A tyrosine on a beta strand is the landmark of this site on the target, a DUF1491 domain-containing protein from Rhodobacterales. Hydrophobic side chains lie beside it, with acidic residues on nearby strand and helix surfaces.

Target sequence: MSEIGMTLSRLSSDSWISSYRQHLQLEGIPFYILKKGNSVAGSILIKVSMSGDLAKVYHNVLDAKGDSNWDVLIEGNHEEIDKSLERQISFDSDLWLLEVEEKEGKCLLDKPFLKRG

The starting design is an 80-residue minibinder: MPADGYPLEPDDPAVRAFLESLDPRADYSDLEAVERHFREWLARNGLRAEDYFPPGTPPERIRRRVGLLVRLALRERAAR

The two are predicted to dock like this:
């Protein structure tokens, strides 16, 4: 039994990531873990690699109602993005870094069943 | 299982062993050499790069992703 009841009301980071991978697999969208983070509460950065040397990084934010949303944190070419991610990981070893490949940027993060909150 | 293979991750035993085998004094800026080394390492362990990437993944994407993985691992070792 978890002594942390908050864990039962929110998926741990590794459980959420496992669910996300499964949904991407059903859509045929490639998924990679480039850096593992804290399994329970590690923050998650998702790089979506598109065609034309373009990528976006999504991060989770809370809106004014306290609802979780995935917003674009940074956008650019792979070189710019990867340098920024390397810096962020050096400051926060608990971060998860995921990569999704889809040429038009389809990444399923707009789906209600993938909200963190 | 689907044809997209297994996720590339640092705690995979073969990937971890590869990353631990890196000479921190070597030059890893040549991504083609990094990809060849990764493939050779996996082959010594009876594994194929295709087990870590979807079929047909272009070599340049493999190089970029393995290169980033290598740079992240070396940064973590230097920070210790």
């Amino acid at each position: 039994m978890s002594e942390i009841g908050m864990t039962l009301s929110r998926l741990s980071s590794d459980s959420w990531i496992s669910s996300y991978r499964q949904h991407l697999q059903l859509e045929g969208i490639p998924f990679y873990i480039l850096k593992k983070g804290n399994s329970v509460a590690g923050s998650i950065l998702i790089k979506v690699s598109m065609s034309g040397d373009l990528a976006k990084v999504y991060h989770n934010v809370l809106d004014a109602k306290g609802d979780s949303n995935w917003d674009v944190l940074i956008e650019g070419n792979h070189e710019e993005i990867d340098k920024s991610l390397e810096r962020q990981i050096s400051f926060d070893s608990d971060l998860w870094l995921l990569e999704v490949e889809e040429k038009e940027g389809k990444c399923l993060l707009d789906k209600p069943f993938l909200k963190r909150g | 299982m689907p044809a997209d293979g297994y996720p590339l991750e640092p705690d995979d035993p073969a990937v971890r062993a590869f990353l631990e085998s890196l000479d921190p004094r070597a030059d890893y800026s040549d991504l083609e050499a990094v990809e060849r080394h990764f493939r050779e390492w996996l082959a010594r362990n009876g594994l194929r790069a295709e087990d870590y990437f979807p079929p047909g993944t272009p070599p340049e994407r493999i190089r970029r992703r393995v290169g980033l993985l290598v740079r992240l691992a070396l940064r973590e070792r230097a920070a210790r």

All structures and outcomes here are model predictions, and none is an experimental result.

Initially, the binder's N-terminal loop runs past target I33, L34 and K36. Its helix 3 sets leucines against target L34 and arginines against target E86, E99 and E101, with binder R65 also resting on the tyrosine, target Y32. Each candidate is built from the current lead and compared with it.

## Candidate 1: E9Q+P10Y

Once E9Q+P10Y is introduced, the design is predicted to bind far more tightly. Binder E9 only packs against target I33, whereas Q9 hydrogen-bonds to the backbone of target F31 and I33. Binder Y10 adds a backbone-to-backbone hydrogen bond with that isoleucine. Proline lacks an amide hydrogen, so replacing it plausibly helps the loop pair with the strand. Both substitutions carry forward.

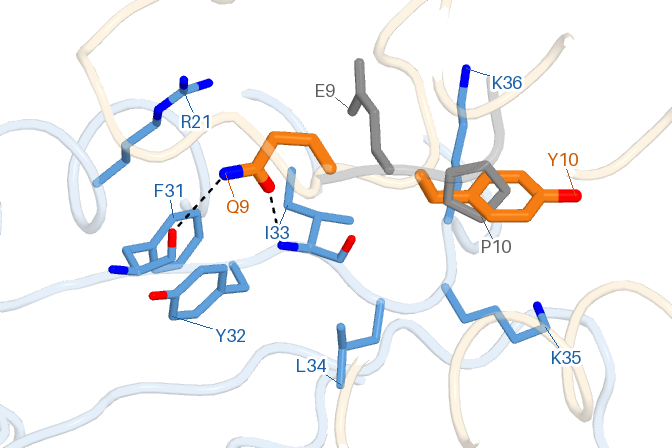
E9Q+P10Y beside target F31 through K36, with old side chains gray, new ones orange and target residues blue. Here and below, any dashes link polar atoms that lie close in one sampled model; a bond that most other predictions lack is treated as absent in the text.

## Candidate 2: Y10P+L69P

After Y10P+L69P, predicted affinity is far lower, and no reliable binding mode emerges. Proline probably undoes the strand pairing at binder position 10 and distorts helix 3 where it meets target L34. The lead stands.

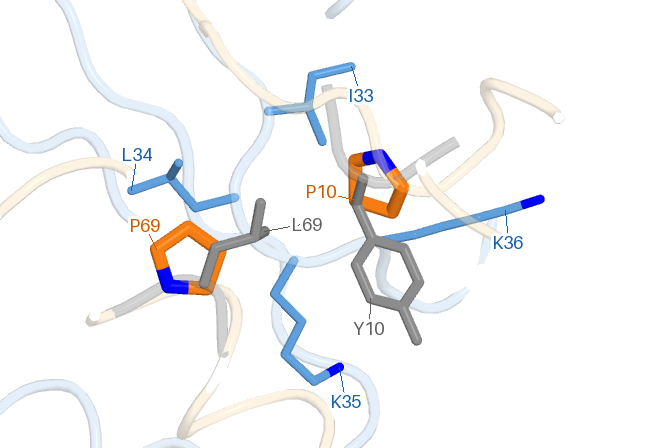
Y10P+L69P laid onto the earlier pose, near target I33 through K36.

## Candidate 3: G5S+R61S+L69M

Taken as a set, G5S+R61S+L69M appears to favor binding in the model. Binder S61 gives up arginine's salt bridge to target E101, M69 covers target L34 as leucine does, and position 5 remains without a stable contact. These contacts do not explain the gain, but all three substitutions join the lead.

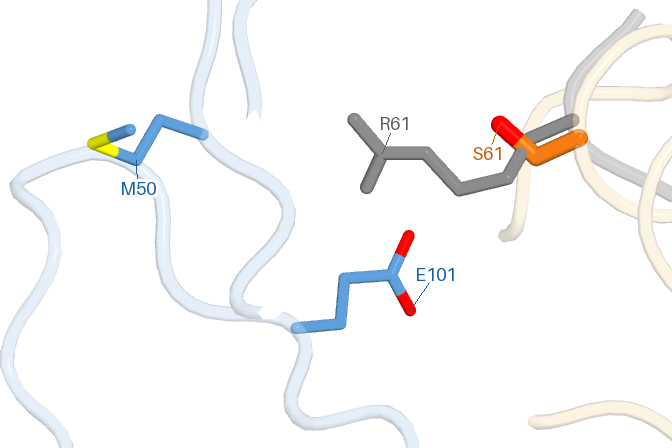
R61S with target M50 and E101.

## Candidate 4: Y28R+T57E

The Y28R+T57E variant has weaker predicted binding than the current lead. Binder position 28 stays off the interface. E57 gains a hydrogen bond to target Y32 but approaches the like charge of target E101. Repulsion or an effect on the binder's own fold could contribute, and the pair is dropped.

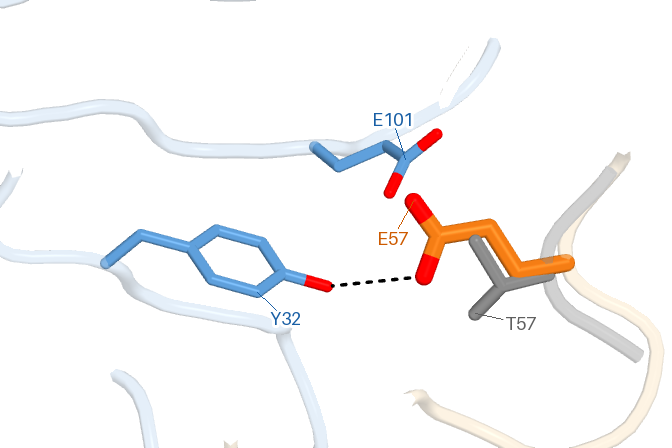
T57E with target Y32 and E101.

## Candidate 5: Y10F+D11E+R65A

Under Y10F+D11E+R65A, modelled binding is far worse. Binder A65 loses arginine's salt bridges to target E99 and E101, while positions 9 and 10 lose their hydrogen bonds to the strand. A new bridge from E11 to target K36 apparently cannot compensate.

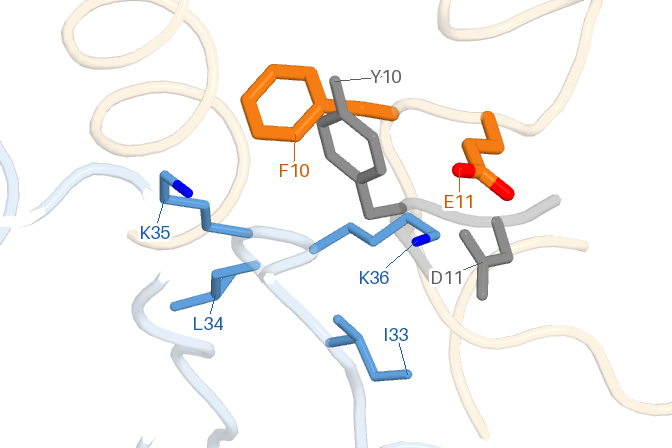
Y10F+D11E beside target I33 through K36.

## Candidate 6: D11N+R64M+R75E

Once D11N+R64M+R75E is introduced, the design becomes a far weaker binder in the prediction, with no dependable placement. In the lead, binder R64 pairs with target E99 and R75 with target E86. Removing one positive charge and reversing the other probably suits this acidic surface poorly.

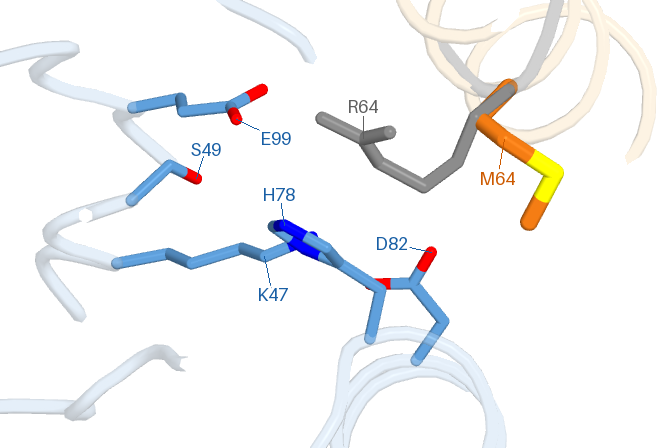
R64M laid onto the earlier pose, near target K47, H78, D82 and E99.

## Candidate 7: Y10F+L68A

After Y10F+L68A, computed affinity is much lower. Binder L68 lies against target D82 and E86, but alanine only grazes the aspartate. F10 again lacks the backbone hydrogen bond to target I33, although it differs from tyrosine only by a hydroxyl. Either loss could be responsible.

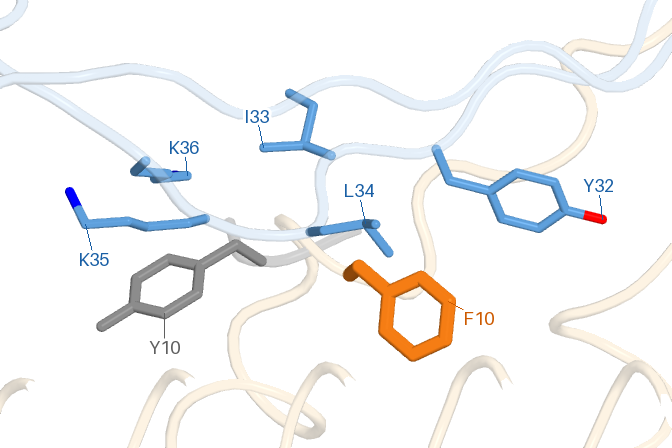
Y10F beside target Y32 through K36.

## Candidate 8: P7E+Q9F

Taken together, P7E+Q9F appears to disfavor binding in the model. Binder E7 trades proline's contact with target F31 and Y32 for a salt bridge to target R21. F9 still touches the strand, but its ring cannot make glutamine's hydrogen bonds, a likely cost.

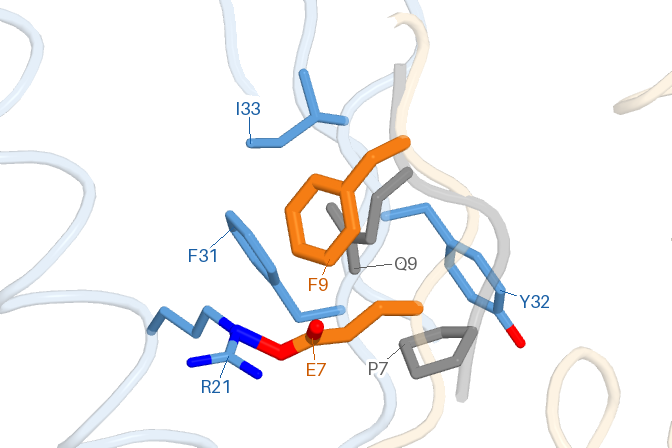
P7E+Q9F with target R21, F31, Y32 and I33.

## Candidate 9: R64S+M69L+L72V

For R64S+M69L+L72V, predicted binding is about on par with the current lead, which is retained. Binder S64 exchanges the bridge to target E99 for hydrogen bonds to target K47 and D82. L69 stays on target L34, and V72 shifts from target E86 and I89 to K35. New contacts from binder E60 to target D53 and H78 may help offset the losses.

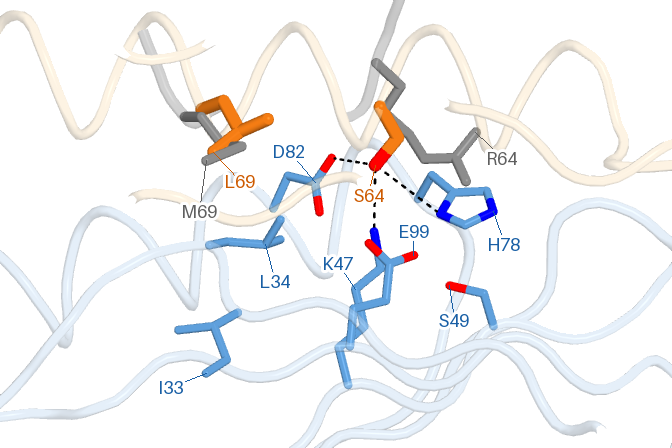
R64S+M69L with target L34, K47, H78, D82 and E99.

## Candidate 10: D4V+L8I+R65Q

Under D4V+L8I+R65Q, binding is predicted to be much worse. Binder Q65 preserves arginine's packing and hydrogen-bonds to target E101, yet forms no salt bridges, suggesting that charge matters here. However, I8 also loosens from target Y32, and V4 loses a faint contact with target R21.

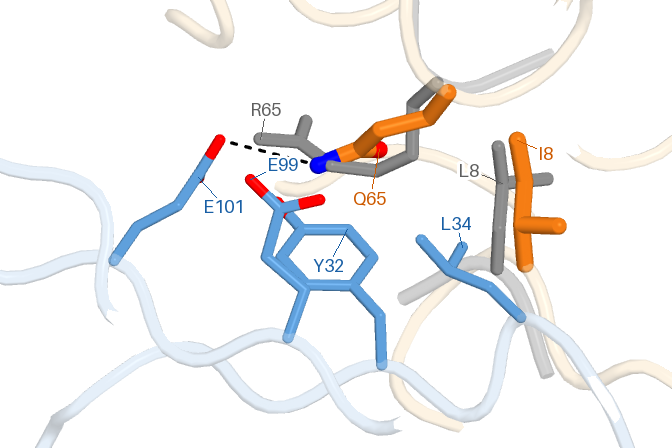
L8I+R65Q with target Y32, L34, E99 and E101.

## Candidate 11: P54R+R64L+R65L

Once P54R+R64L+R65L is introduced, the design is expected to bind far more weakly, and its position on the target is uncertain. Leucines cannot replace the binder arginines' pairing with target E99 and E101, and an arginine at binder position 54 seems to offer no rescue.

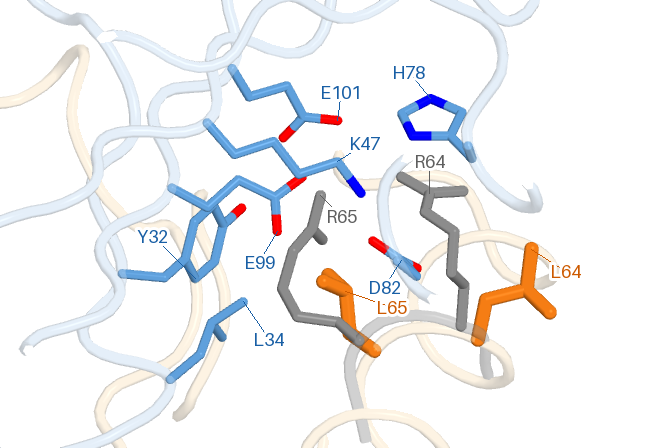
R64L+R65L laid onto the earlier pose, near target Y32, H78, E99 and E101.

## Candidate 12: Q9H+R65W

After Q9H+R65W, modelled affinity is far lower, with no convincing complex. Tryptophan puts uncharged bulk where binder R65 meets the target glutamates, and histidine may not reproduce the hydrogen-bond geometry of binder Q9.

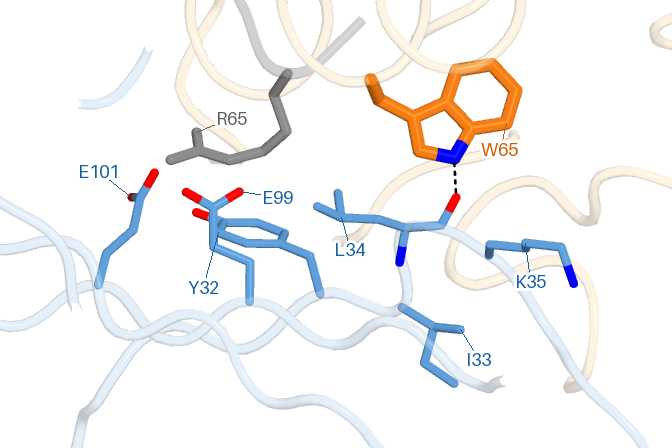
R65W with target Y32, L34, E99 and E101.

## Candidate 13: Q9D+Y10P+L68F

As a group, Q9D+Y10P+L68F appears to disfavor predicted binding strongly. Binder F68 reaches further than leucine, adding target L34, L85 and L97, but D9 and P10 lose the hydrogen bonds to the strand. Extra hydrophobic contact apparently does not make up for that pairing.

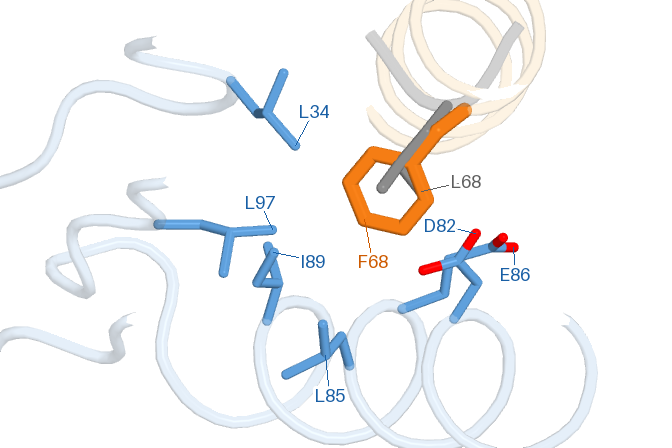
L68F among target L34, D82, L85, E86 and L97.

## Candidate 14: P7R+T57E+I62A

The P7R+T57E+I62A variant has stronger predicted binding than the current lead and replaces it. The contacts do not show why: binder R7 loses proline's packing against target F31 and Y32, E57 sits near the like-charged target E101, and position 62 remains off the interface. T57E also occurs in the unfavorable candidate 4, so its own effect is unresolved.

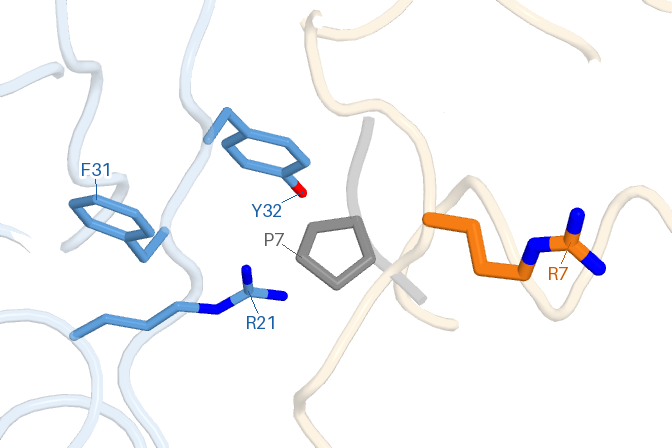
P7R with target R21, F31 and Y32.

## Candidate 15: L8I+D11L+M69G

Under L8I+D11L+M69G, computed binding is far worse. Binder I8 leaves target Y32 for R21 and I33, L11 forfeits a salt bridge to target K36, and G69 no longer touches target L34. Glycine may also loosen helix 3, where binder R65 loses its bridge to target E99.

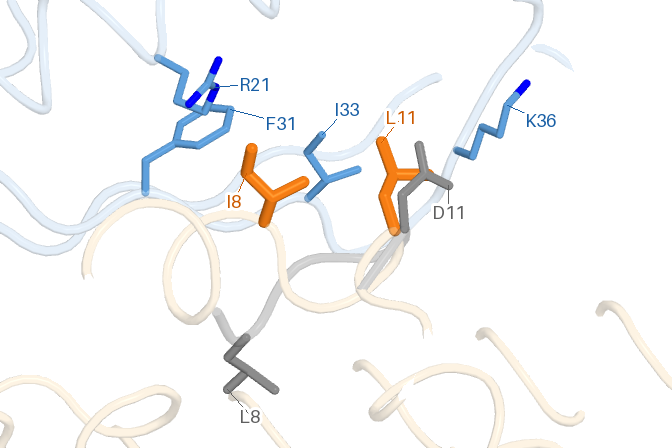
L8I+D11L with the old binder laid onto the new pose, near target R21, F31, I33 and K36.

## Candidate 16: D4K+L8K+P54A

Once D4K+L8K+P54A is introduced, predicted binding is far weaker and no trustworthy pose remains. In the lead, binder D4 touches target G28, while L8 and P54 both contact target Y32. A charged lysine and a small alanine probably cover that ring poorly.

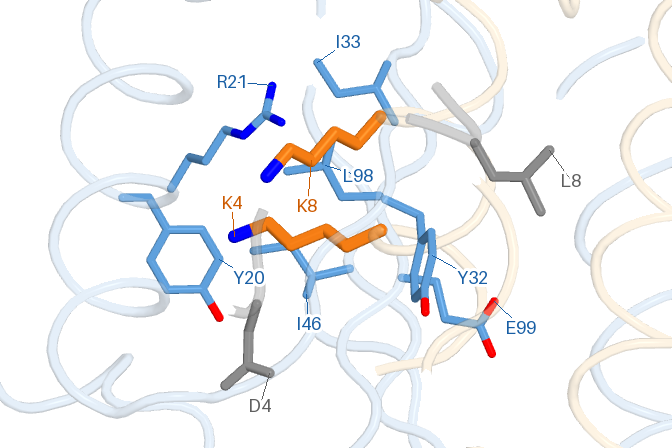
D4K+L8K laid onto the earlier pose, near target R21, Y32 and I33.

## What the target wants

The best design is candidate 14, which carries G5S+P7R+E9Q+P10Y+T57E+R61S+I62A+L69M. It is predicted to bind far better than the start, with a confidently modelled interface.

Final sequence: MPADSYRLQYDDPAVRAFLESLDPRADYSDLEAVERHFREWLARNGLRAEDYFPPGEPPESARRRVGLMVRLALRERAAR

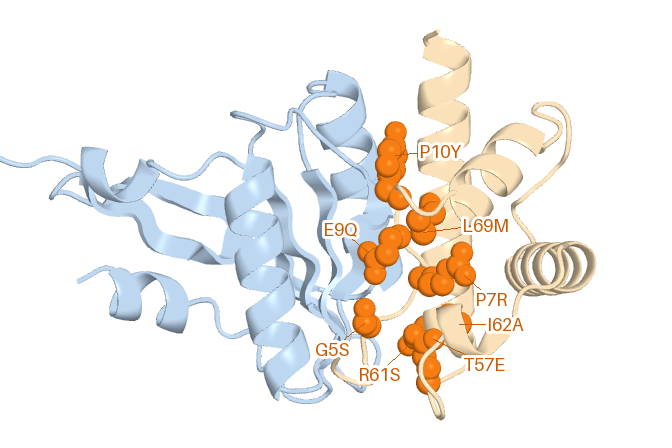
The final complex, with the target pale blue, the binder pale orange and side chains that differ from the start as orange spheres.

No substitution is tested alone, so preferences at single positions are inferences. The predictions favor a binder loop that hydrogen-bonds to the backbone of target F31 and I33, using glutamine at position 9 and tyrosine at 10, with L8 against target Y32.

On helix 3, they favor arginine at 65, which both packs against target Y32 and L34 and pairs with target E99 and E101. Every candidate replacing it fares far worse. They also favor sizeable hydrophobic side chains at binder positions 68 and 69, and positive charge, such as binder R71, facing target E86. Not every salt bridge appears necessary, since binder R61 and R64 each tolerate serine alongside other changes.

The predictions argue against proline at binder position 10, against proline, glycine or alanine where helix 3 packs most closely at 65, 68 and 69 in the combinations tried, and against stripping positive charge broadly from that helix or giving up the strand hydrogen bonds for added bulk.